The target is a bacterial pyridine nucleotide-disulfide oxidoreductase.

Target sequence: MHDVFDYDCVIVGGGPAGIGMASVLQDLGMPRFTVLERSEVGATFLAWPEEMRLITPSFTSNAYGMMDLNAVALNTSPAYTLGTEHPTGLEYAKYLQVVSYYKKLPVQTGVDVSEVIPEENGFRVVTSNGQLWTRQICMRSTG

Starting minibinder: DPSYAFRQFAEYLRRLARKNPRFAEPLNRLANFFEGLSQAAEEAEERGDEEAVREFEEVLEVFNQLLSIIVRRLRQ

Predicted starting complex, target first:
Amino acid sequence: MHDVFDYDCVIVGGGPAGIGMASVLQDLGMPRFTVLERSEVGATFLAWPEEMRLITPSFTSNAYGMMDLNAVALNTSPAYTLGTEHPTGLEYAKYLQVVSYYKKLPVQTGVDVSEVIPEENGFRVVTSNGQLWTRQICMRSTG
Amino acid sequence: DPSYAFRQFAEYLRRLARKNPRFAEPLNRLANFFEGLSQAAEEAEERGDEEAVREFEEVLEVFNQLLSIIVRRLRQ
Repeated sequence: MHDVFDYDCVIVGGGPAGIGMASVLQDLGMPRFTVLERSEVGATFLAWPEEMRLITPSFTSNAYGMMDLNAVALNTSPAYTLGTEHPTGLEYAKYLQVVSYYKKLPVQTGVDVSEVIPEENGFRVVTSNGQLWTRQICMRSTG
Repeated sequence: DPSYAFRQFAEYLRRLARKNPRFAEPLNRLANFFEGLSQAAEEAEERGDEEAVREFEEVLEVFNQLLSIIVRRLRQ
């Protein structure tokens, strides 16, 4: 029944992939998109023990894949931006937040997405703050 | 084969960059990223790292979604 869309694209998750994709869409001038993040940008890394650090290496490390996507965002890497090749979880979360702030990415924190329901011309997204409609959605599969 | 798929994404993005000069820089930058992923996926396959290969396979769907969104944006 709903033919008016709030967004052209909704990205679910404010992790490295979400921030990287948002950066690309912004560079391409996408008119109306948003990132919905349940807590804070980089939240997974904020919970890391203080002594834990990202290791620069194979893709089997989430850090490796995440760093590569973020390098696309700023023509920089976490190492260049943070001044360390092996950031802590906190330092990496700060990097993501700096990218988000610097590029003015349209991130909405504190928004938990519970359902994504396909409709005729788009998607209805059910969140902790109510529902919204988007033409396209970008999210990792739950499997 | 995720390595092959990422290489195809990169080649496609470079063709899009040539057709859309105003966006060539971000499109070519993204193509460079996919070339890096293709190389990493190939190395994971060569060393028999099944978990890494599975992770590459899982993210392909997200990147297919991204490519579709990019194509739609470029038509505007």

Every structure here is a prediction, and every verdict on binding is computed from those structures rather than measured.

## Binder positions 30 and 59

Is binding to the target diminished in the L30G/V59L variant? Yes, it is predicted to be weaker than for the parent sequence, which for now is the starting design. Binder Leu30, in helix 2, rests against target Val24, while Val59 in helix 3 has no consistent partner. The variant has no reliable docked position. Glycine removes a hydrophobic side chain and tends to loosen helices, a plausible cause, though V59L may contribute. Neither mutation is kept.

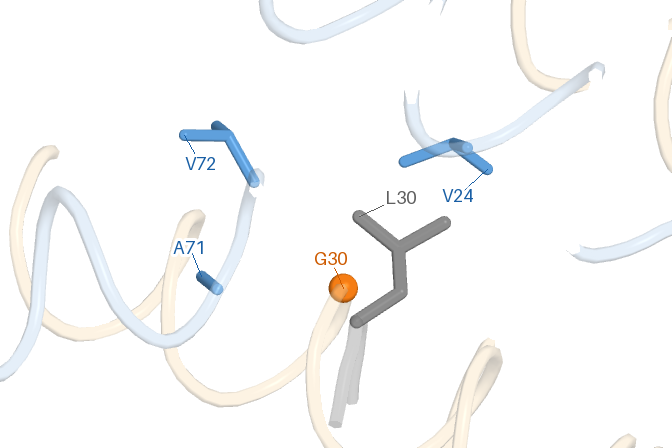
L30G near target Val24, Ala71 and Val72, with the old side chain in gray, the new in orange and target residues in blue. Dashes in these pictures mark polar contacts in a single prediction; the text follows the consensus of the predictions, so the two can differ.

## Binder positions 70 and 72

Would I70Y/R72T make the binder better? Probably not; the prediction is far worse. In helix 3, binder Ile70 touches target Leu28, and binder Arg72 lies against target Gln136, close to the like charge of Arg135. The variant cannot be placed with confidence. Tyrosine may be too bulky, or threonine may give up useful packing, but the effects cannot be separated. The parent sequence stays.

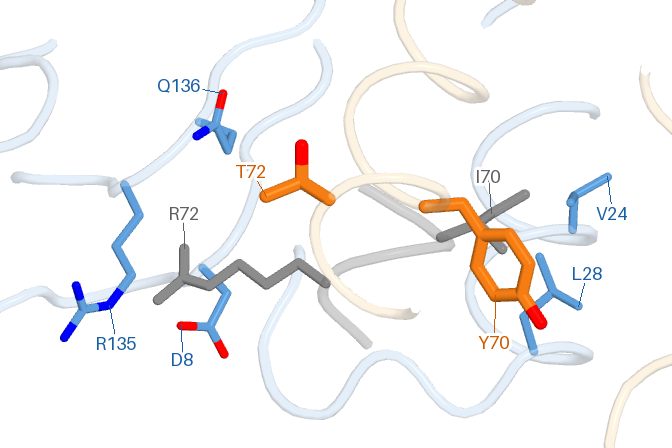
I70Y/R72T with target Val24, Leu28, Arg135 and Gln136.

## Binder positions 55 and 72

Briefly: E55M/R72S and binding? The pair is predicted to impair it. Binder Glu55, in helix 3, leans on target Phe59, and serine is too short to copy Arg72's reach along target Gln136. With no dependable model of the complex, the cause stays open. Removing the positive charge beside target Arg135 is not enough to help in this combination, and both mutations are dropped.

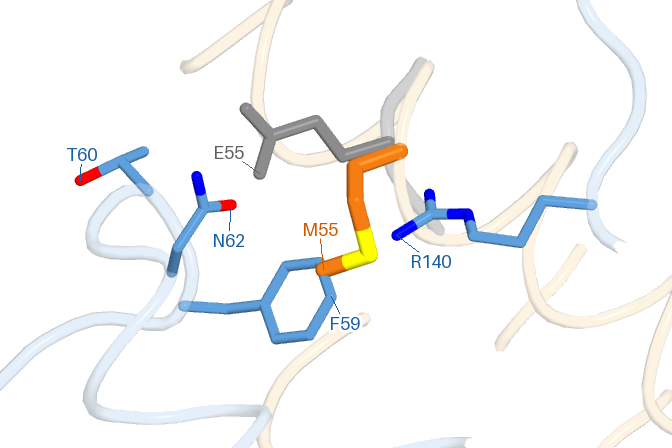
E55M near target Phe59 and Arg140, with the variant laid onto the earlier design's pose.

## Binder position 69

Is the I69H variant a weaker or stronger partner for the target? Much weaker, the prediction suggests. Binder Ile69, in helix 3, nestles among target Cys9, Leu25, Gln136 and Cys138. Histidine leaves the binding arrangement uncertain, probably because a flat, polar ring is a poor match for this mostly hydrophobic patch. Ile69 stays.

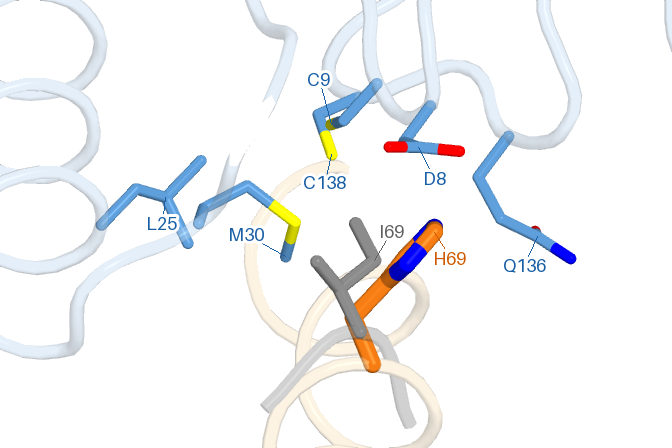
I69H among target Cys9, Leu25, Met30, Gln136 and Cys138.

## Binder position 59

Is binding to the target diminished in the V59D variant? No; it is predicted to be enhanced. Where binder Val59 had no regular contact, Asp59 forms a salt bridge with target Arg140. The binder shifts, and its Glu55 leaves target Phe59, but the new charge pair seems to outweigh that loss. This variant becomes the parent sequence.

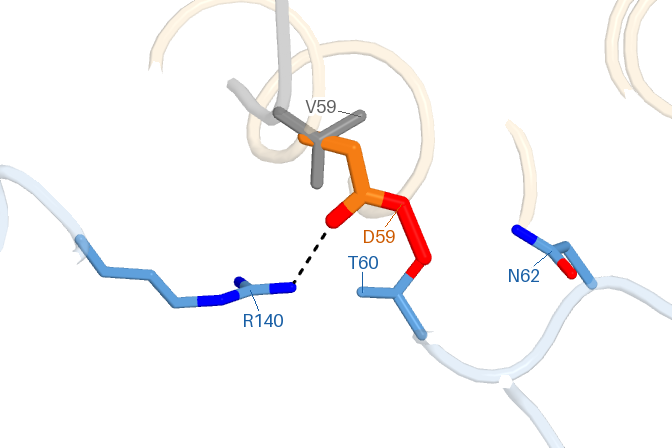
V59D with target Thr60, Asn62 and Arg140.

## Binder position 40

Would A40M make the binder better? Probably not; it looks worse in the model. Binder Ala40, in helix 2, makes no lasting contact with the target. Methionine only grazes target Thr56, and the binder moves. The longer side chain may disturb the fit while offering little in return, so it is set aside.

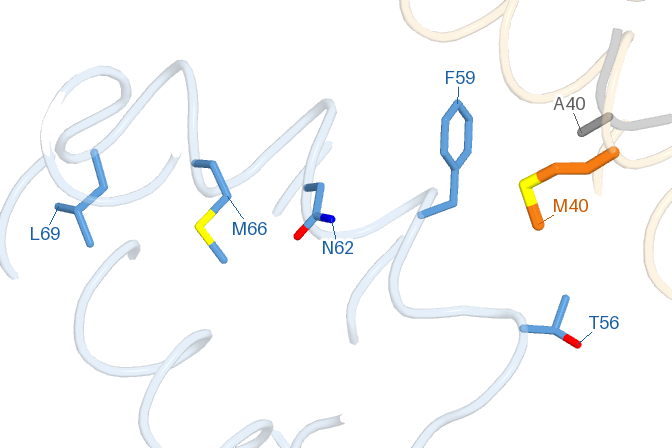
A40M near target Thr56, Phe59, Met66 and Leu69.

## Binder positions 30 and 37

Briefly: L30N/L37I and binding? It is predicted to suffer badly. The binder docks differently, and its Asn30 still touches target Val24, as Leu30 did, while also meeting Ser23 and hydrogen bonding to Ser23 and Asp27. Also in helix 2, binder Ile37 reaches target Pro16, where Leu37 had no stable partner. The new polar contacts may be a poor trade for leucine's hydrophobic packing, although either mutation could be responsible. The parent sequence is unchanged.

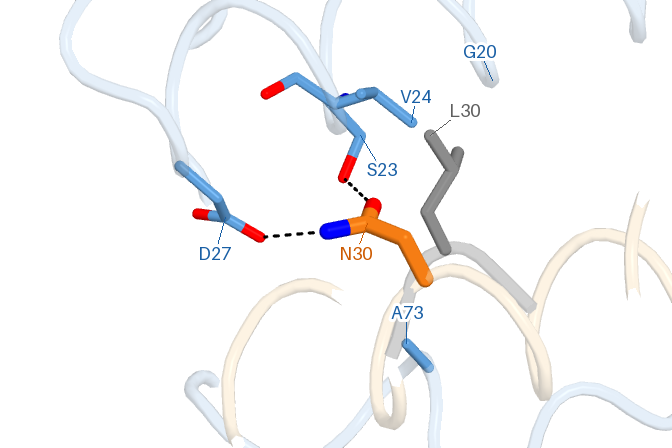
L30N with target Ser23, Val24 and Asp27, with the old binder laid onto the new pose.

## Phenylalanine at binder position 66

Is the L66F variant a weaker or stronger partner for the target? Stronger, it appears from the prediction. Binder Leu66, in helix 3, sits against target Met21 and Leu25. Phenylalanine keeps both and adds Val24, while binder Phe63 now touches Met21 too. The larger nonpolar ring seems to cover this face of the target helix more fully. L66F joins V59D in the parent sequence.

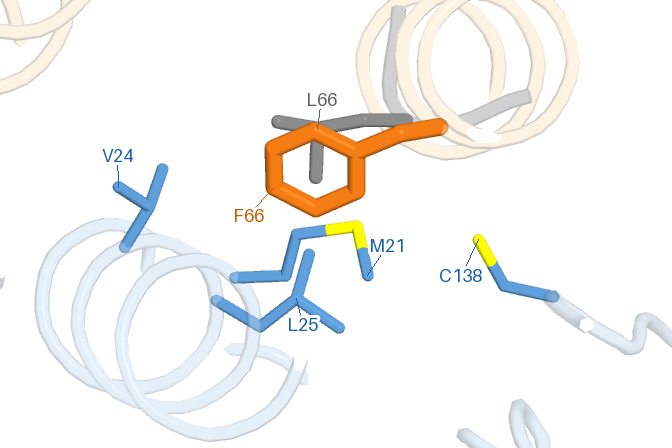
L66F with target Met21, Val24, Leu25 and Cys138.

## Binder position 61

Is binding to the target diminished in the E61R variant? No, it is predicted to stay about the same. Glutamate and arginine alike only brush target Ser141 from this spot in helix 3. Nearby, binder Glu58 trades its salt bridge with target Arg140 for packing against it and a hydrogen bond to the Ser141 backbone. Position 61 seems too peripheral for its charge to matter much, and Glu61 is retained.

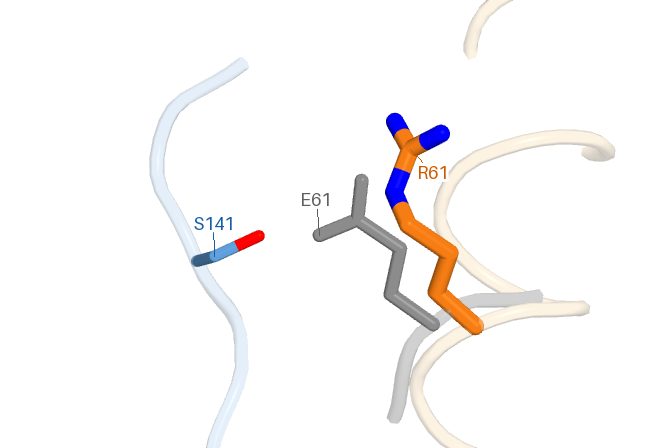
E61R beside target Ser141.

## Tyrosine at binder position 66

Would F66Y make the binder better? Probably not; it is computed to be far worse. Binder Tyr66 keeps phenylalanine's contacts with target Met21, Val24 and Leu25 and adds a hydrogen bond to the Met21 backbone. Binder Arg72 even moves away from target Arg135. The contacts alone do not explain the drop, but burying a hydroxyl in a greasy site may cost more than the hydrogen bond repays. Phe66 stays.

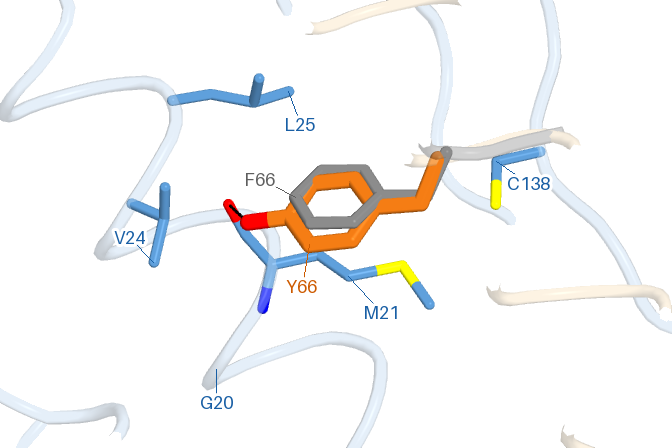
F66Y with target Gly20, Met21, Val24 and Leu25.

## Lysine at binder position 66

Briefly: F66K and binding? The model has it severely impaired. Binder Phe66 covers target Met21, Val24 and Leu25, whereas the lysine variant finds no convincing fit. Those residues offer no opposite charge, so the likely problem is taking a charged group out of water while also losing the ring. The mutation is discarded.

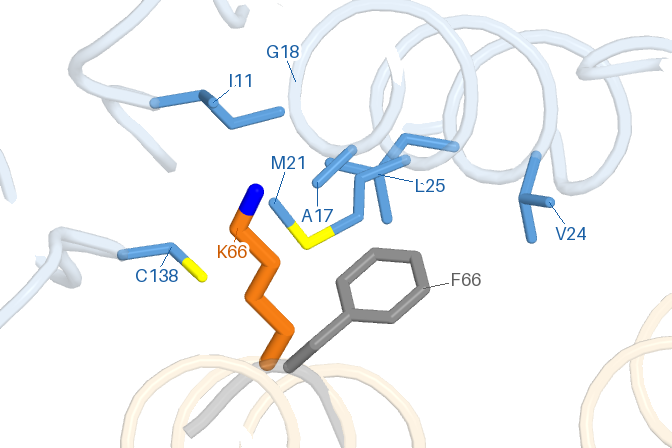
F66K near target Met21, Val24 and Leu25, with the variant laid onto the earlier design's pose.

## Binder position 58

Is the E58Y variant a weaker or stronger partner for the target? Apparently neither, going by the prediction. In helix 3, binder Glu58 forms a salt bridge with target Arg140, and tyrosine lies against that arginine instead. Packing may make up for the lost charge pair, or binder Asp59 next door may supply enough negative charge. The parent sequence keeps Glu58.

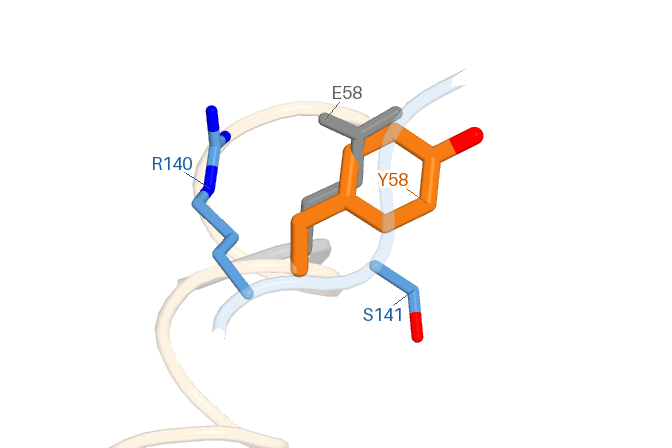
E58Y with target Arg140 and Ser141.

## Binder positions 62 and 69

Is binding to the target diminished in the V62M/I69V variant? No; the prediction is that it improves. Binder Val62, in helix 3, touches target Met21 and Arg140, and methionine extends that reach to Ala17 and Met139. Binder Val69 keeps isoleucine's contacts with target Cys9, Leu25 and Gln136 and picks up Met30, while binder Phe66 gains target Cys138. The helix seems to fit more snugly, though neither mutation can be credited alone. Both enter the parent sequence.

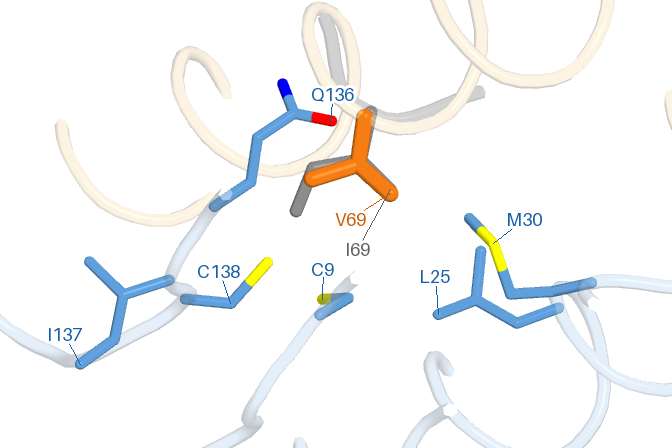
I69V among target Cys9, Leu25, Met30, Gln136 and Cys138.

## Binder position 25

Would E25P make the binder better? Probably not; predicted binding looks essentially unchanged. Neither glutamate nor proline makes sustained contact with the target here. Proline often breaks helices, but this position is near the start of helix 2, where it is usually easier to accommodate. The mutation is not carried forward.

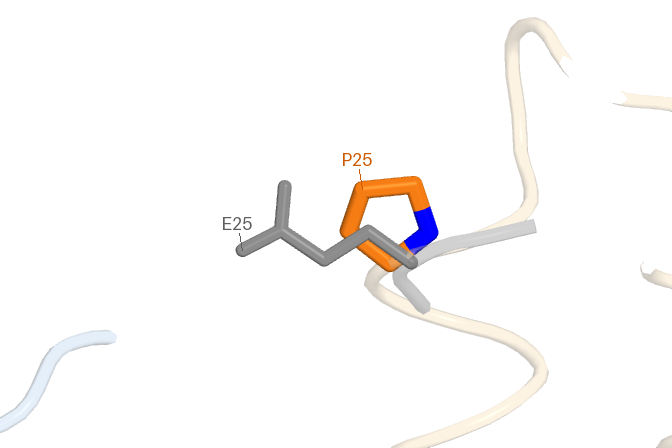
E25P, with no target residue close enough to be drawn.

## Binder positions 47 and 62

Briefly: R47Y/M62D and binding? It is predicted to fall sharply. Binder position 47, in helix 2, has no steady target partner before or after. Binder Asp62 still touches target Arg140 and hydrogen bonds to the Ser141 backbone, but gives up methionine's contacts with Ala17, Met21 and Met139. The binder shifts, losing the salt bridge from its Glu58 to Arg140, the hydrogen bond from its Gln65 to the Met139 backbone, and the packing of its Arg72 on Arg135. Lost hydrophobic contact at 62 is the likelier cause, though R47Y is not tested alone. Neither is kept.

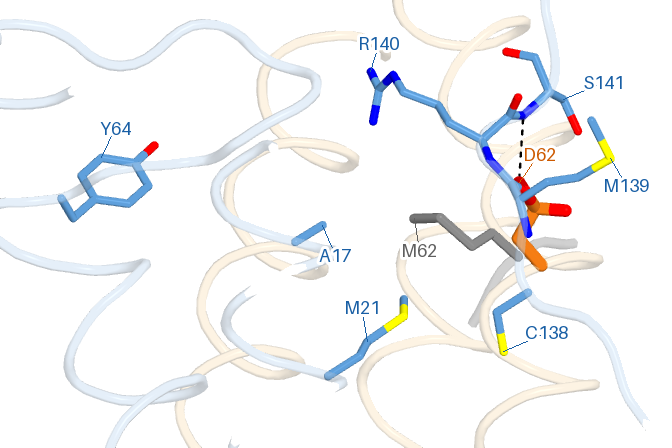
M62D with target Ala17, Met21, Met139, Arg140 and Ser141.

## Arginine at binder position 66

Is the F66R variant a weaker or stronger partner for the target? Far weaker, according to the model. Binder Phe66 now touches target Met21, Val24, Leu25 and Cys138, and with arginine no trustworthy complex emerges. As with lysine and tyrosine, a polar group seems unwelcome on this nonpolar surface. Phe66 remains.

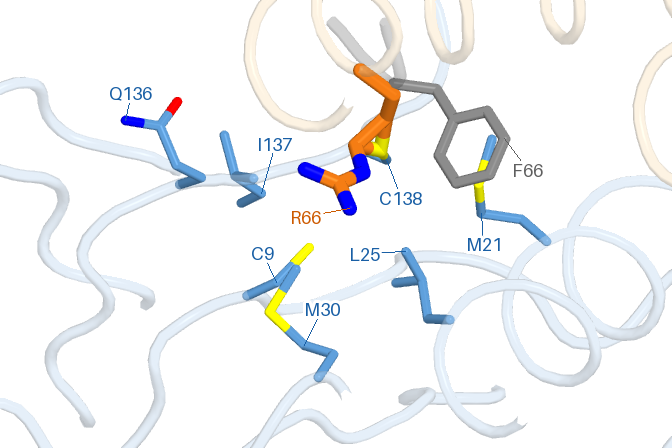
F66R near target Met21, Leu25, Met30 and Cys138.

## What the target wants

The best design carries V59D/V62M/L66F/I69V. Its interface is modelled with confidence, and it is predicted to bind far better than the starting design.

Final sequence: DPSYAFRQFAEYLRRLARKNPRFAEPLNRLANFFEGLSQAAEEAEERGDEEAVREFEEDLEMFNQFLSVIVRRLRQ

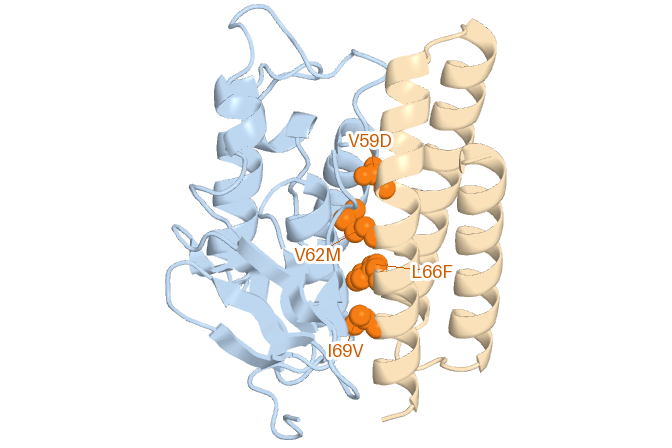
The whole final complex, with the target in pale blue, the binder in pale orange and side chains that differ from the start as orange spheres.

The predictions favor a hydrophobic stripe along binder helix 3. Phenylalanine does best among the residues tried at 66, covering target Met21, Val24, Leu25 and Cys138. Around it, Met62 reaches target Ala17, Met21 and Met139, and a branched aliphatic residue at 69 meets target Cys9 and Leu25, with methionine and valine favored as a pair. Binder Phe23, Pro26, Leu27 and Ile70 gather around target Leu28, and binder Leu30 covers Val24.

At the edges, the models favor polar partners. Aspartate at binder position 59 pairs with target Arg140, joined by Glu55 and Glu58, although tyrosine does about as well at 58. Binder Gln65, Ser68 and Arg73 hydrogen bond to the target at Met139, Gln136 and the Leu28–Gly29 backbone, respectively, but are never varied. Binder positions 25 and 61 tolerate the substitutions tried.

Above all, the predictions argue against polar or charged groups in the hydrophobic stripe: tyrosine, lysine or arginine at 66, histidine at 69 and probably aspartate at 62. Methionine at 40 is also disfavored, and replacing Leu30, Ile70 or Arg72 looks risky, though that evidence comes only from paired mutations.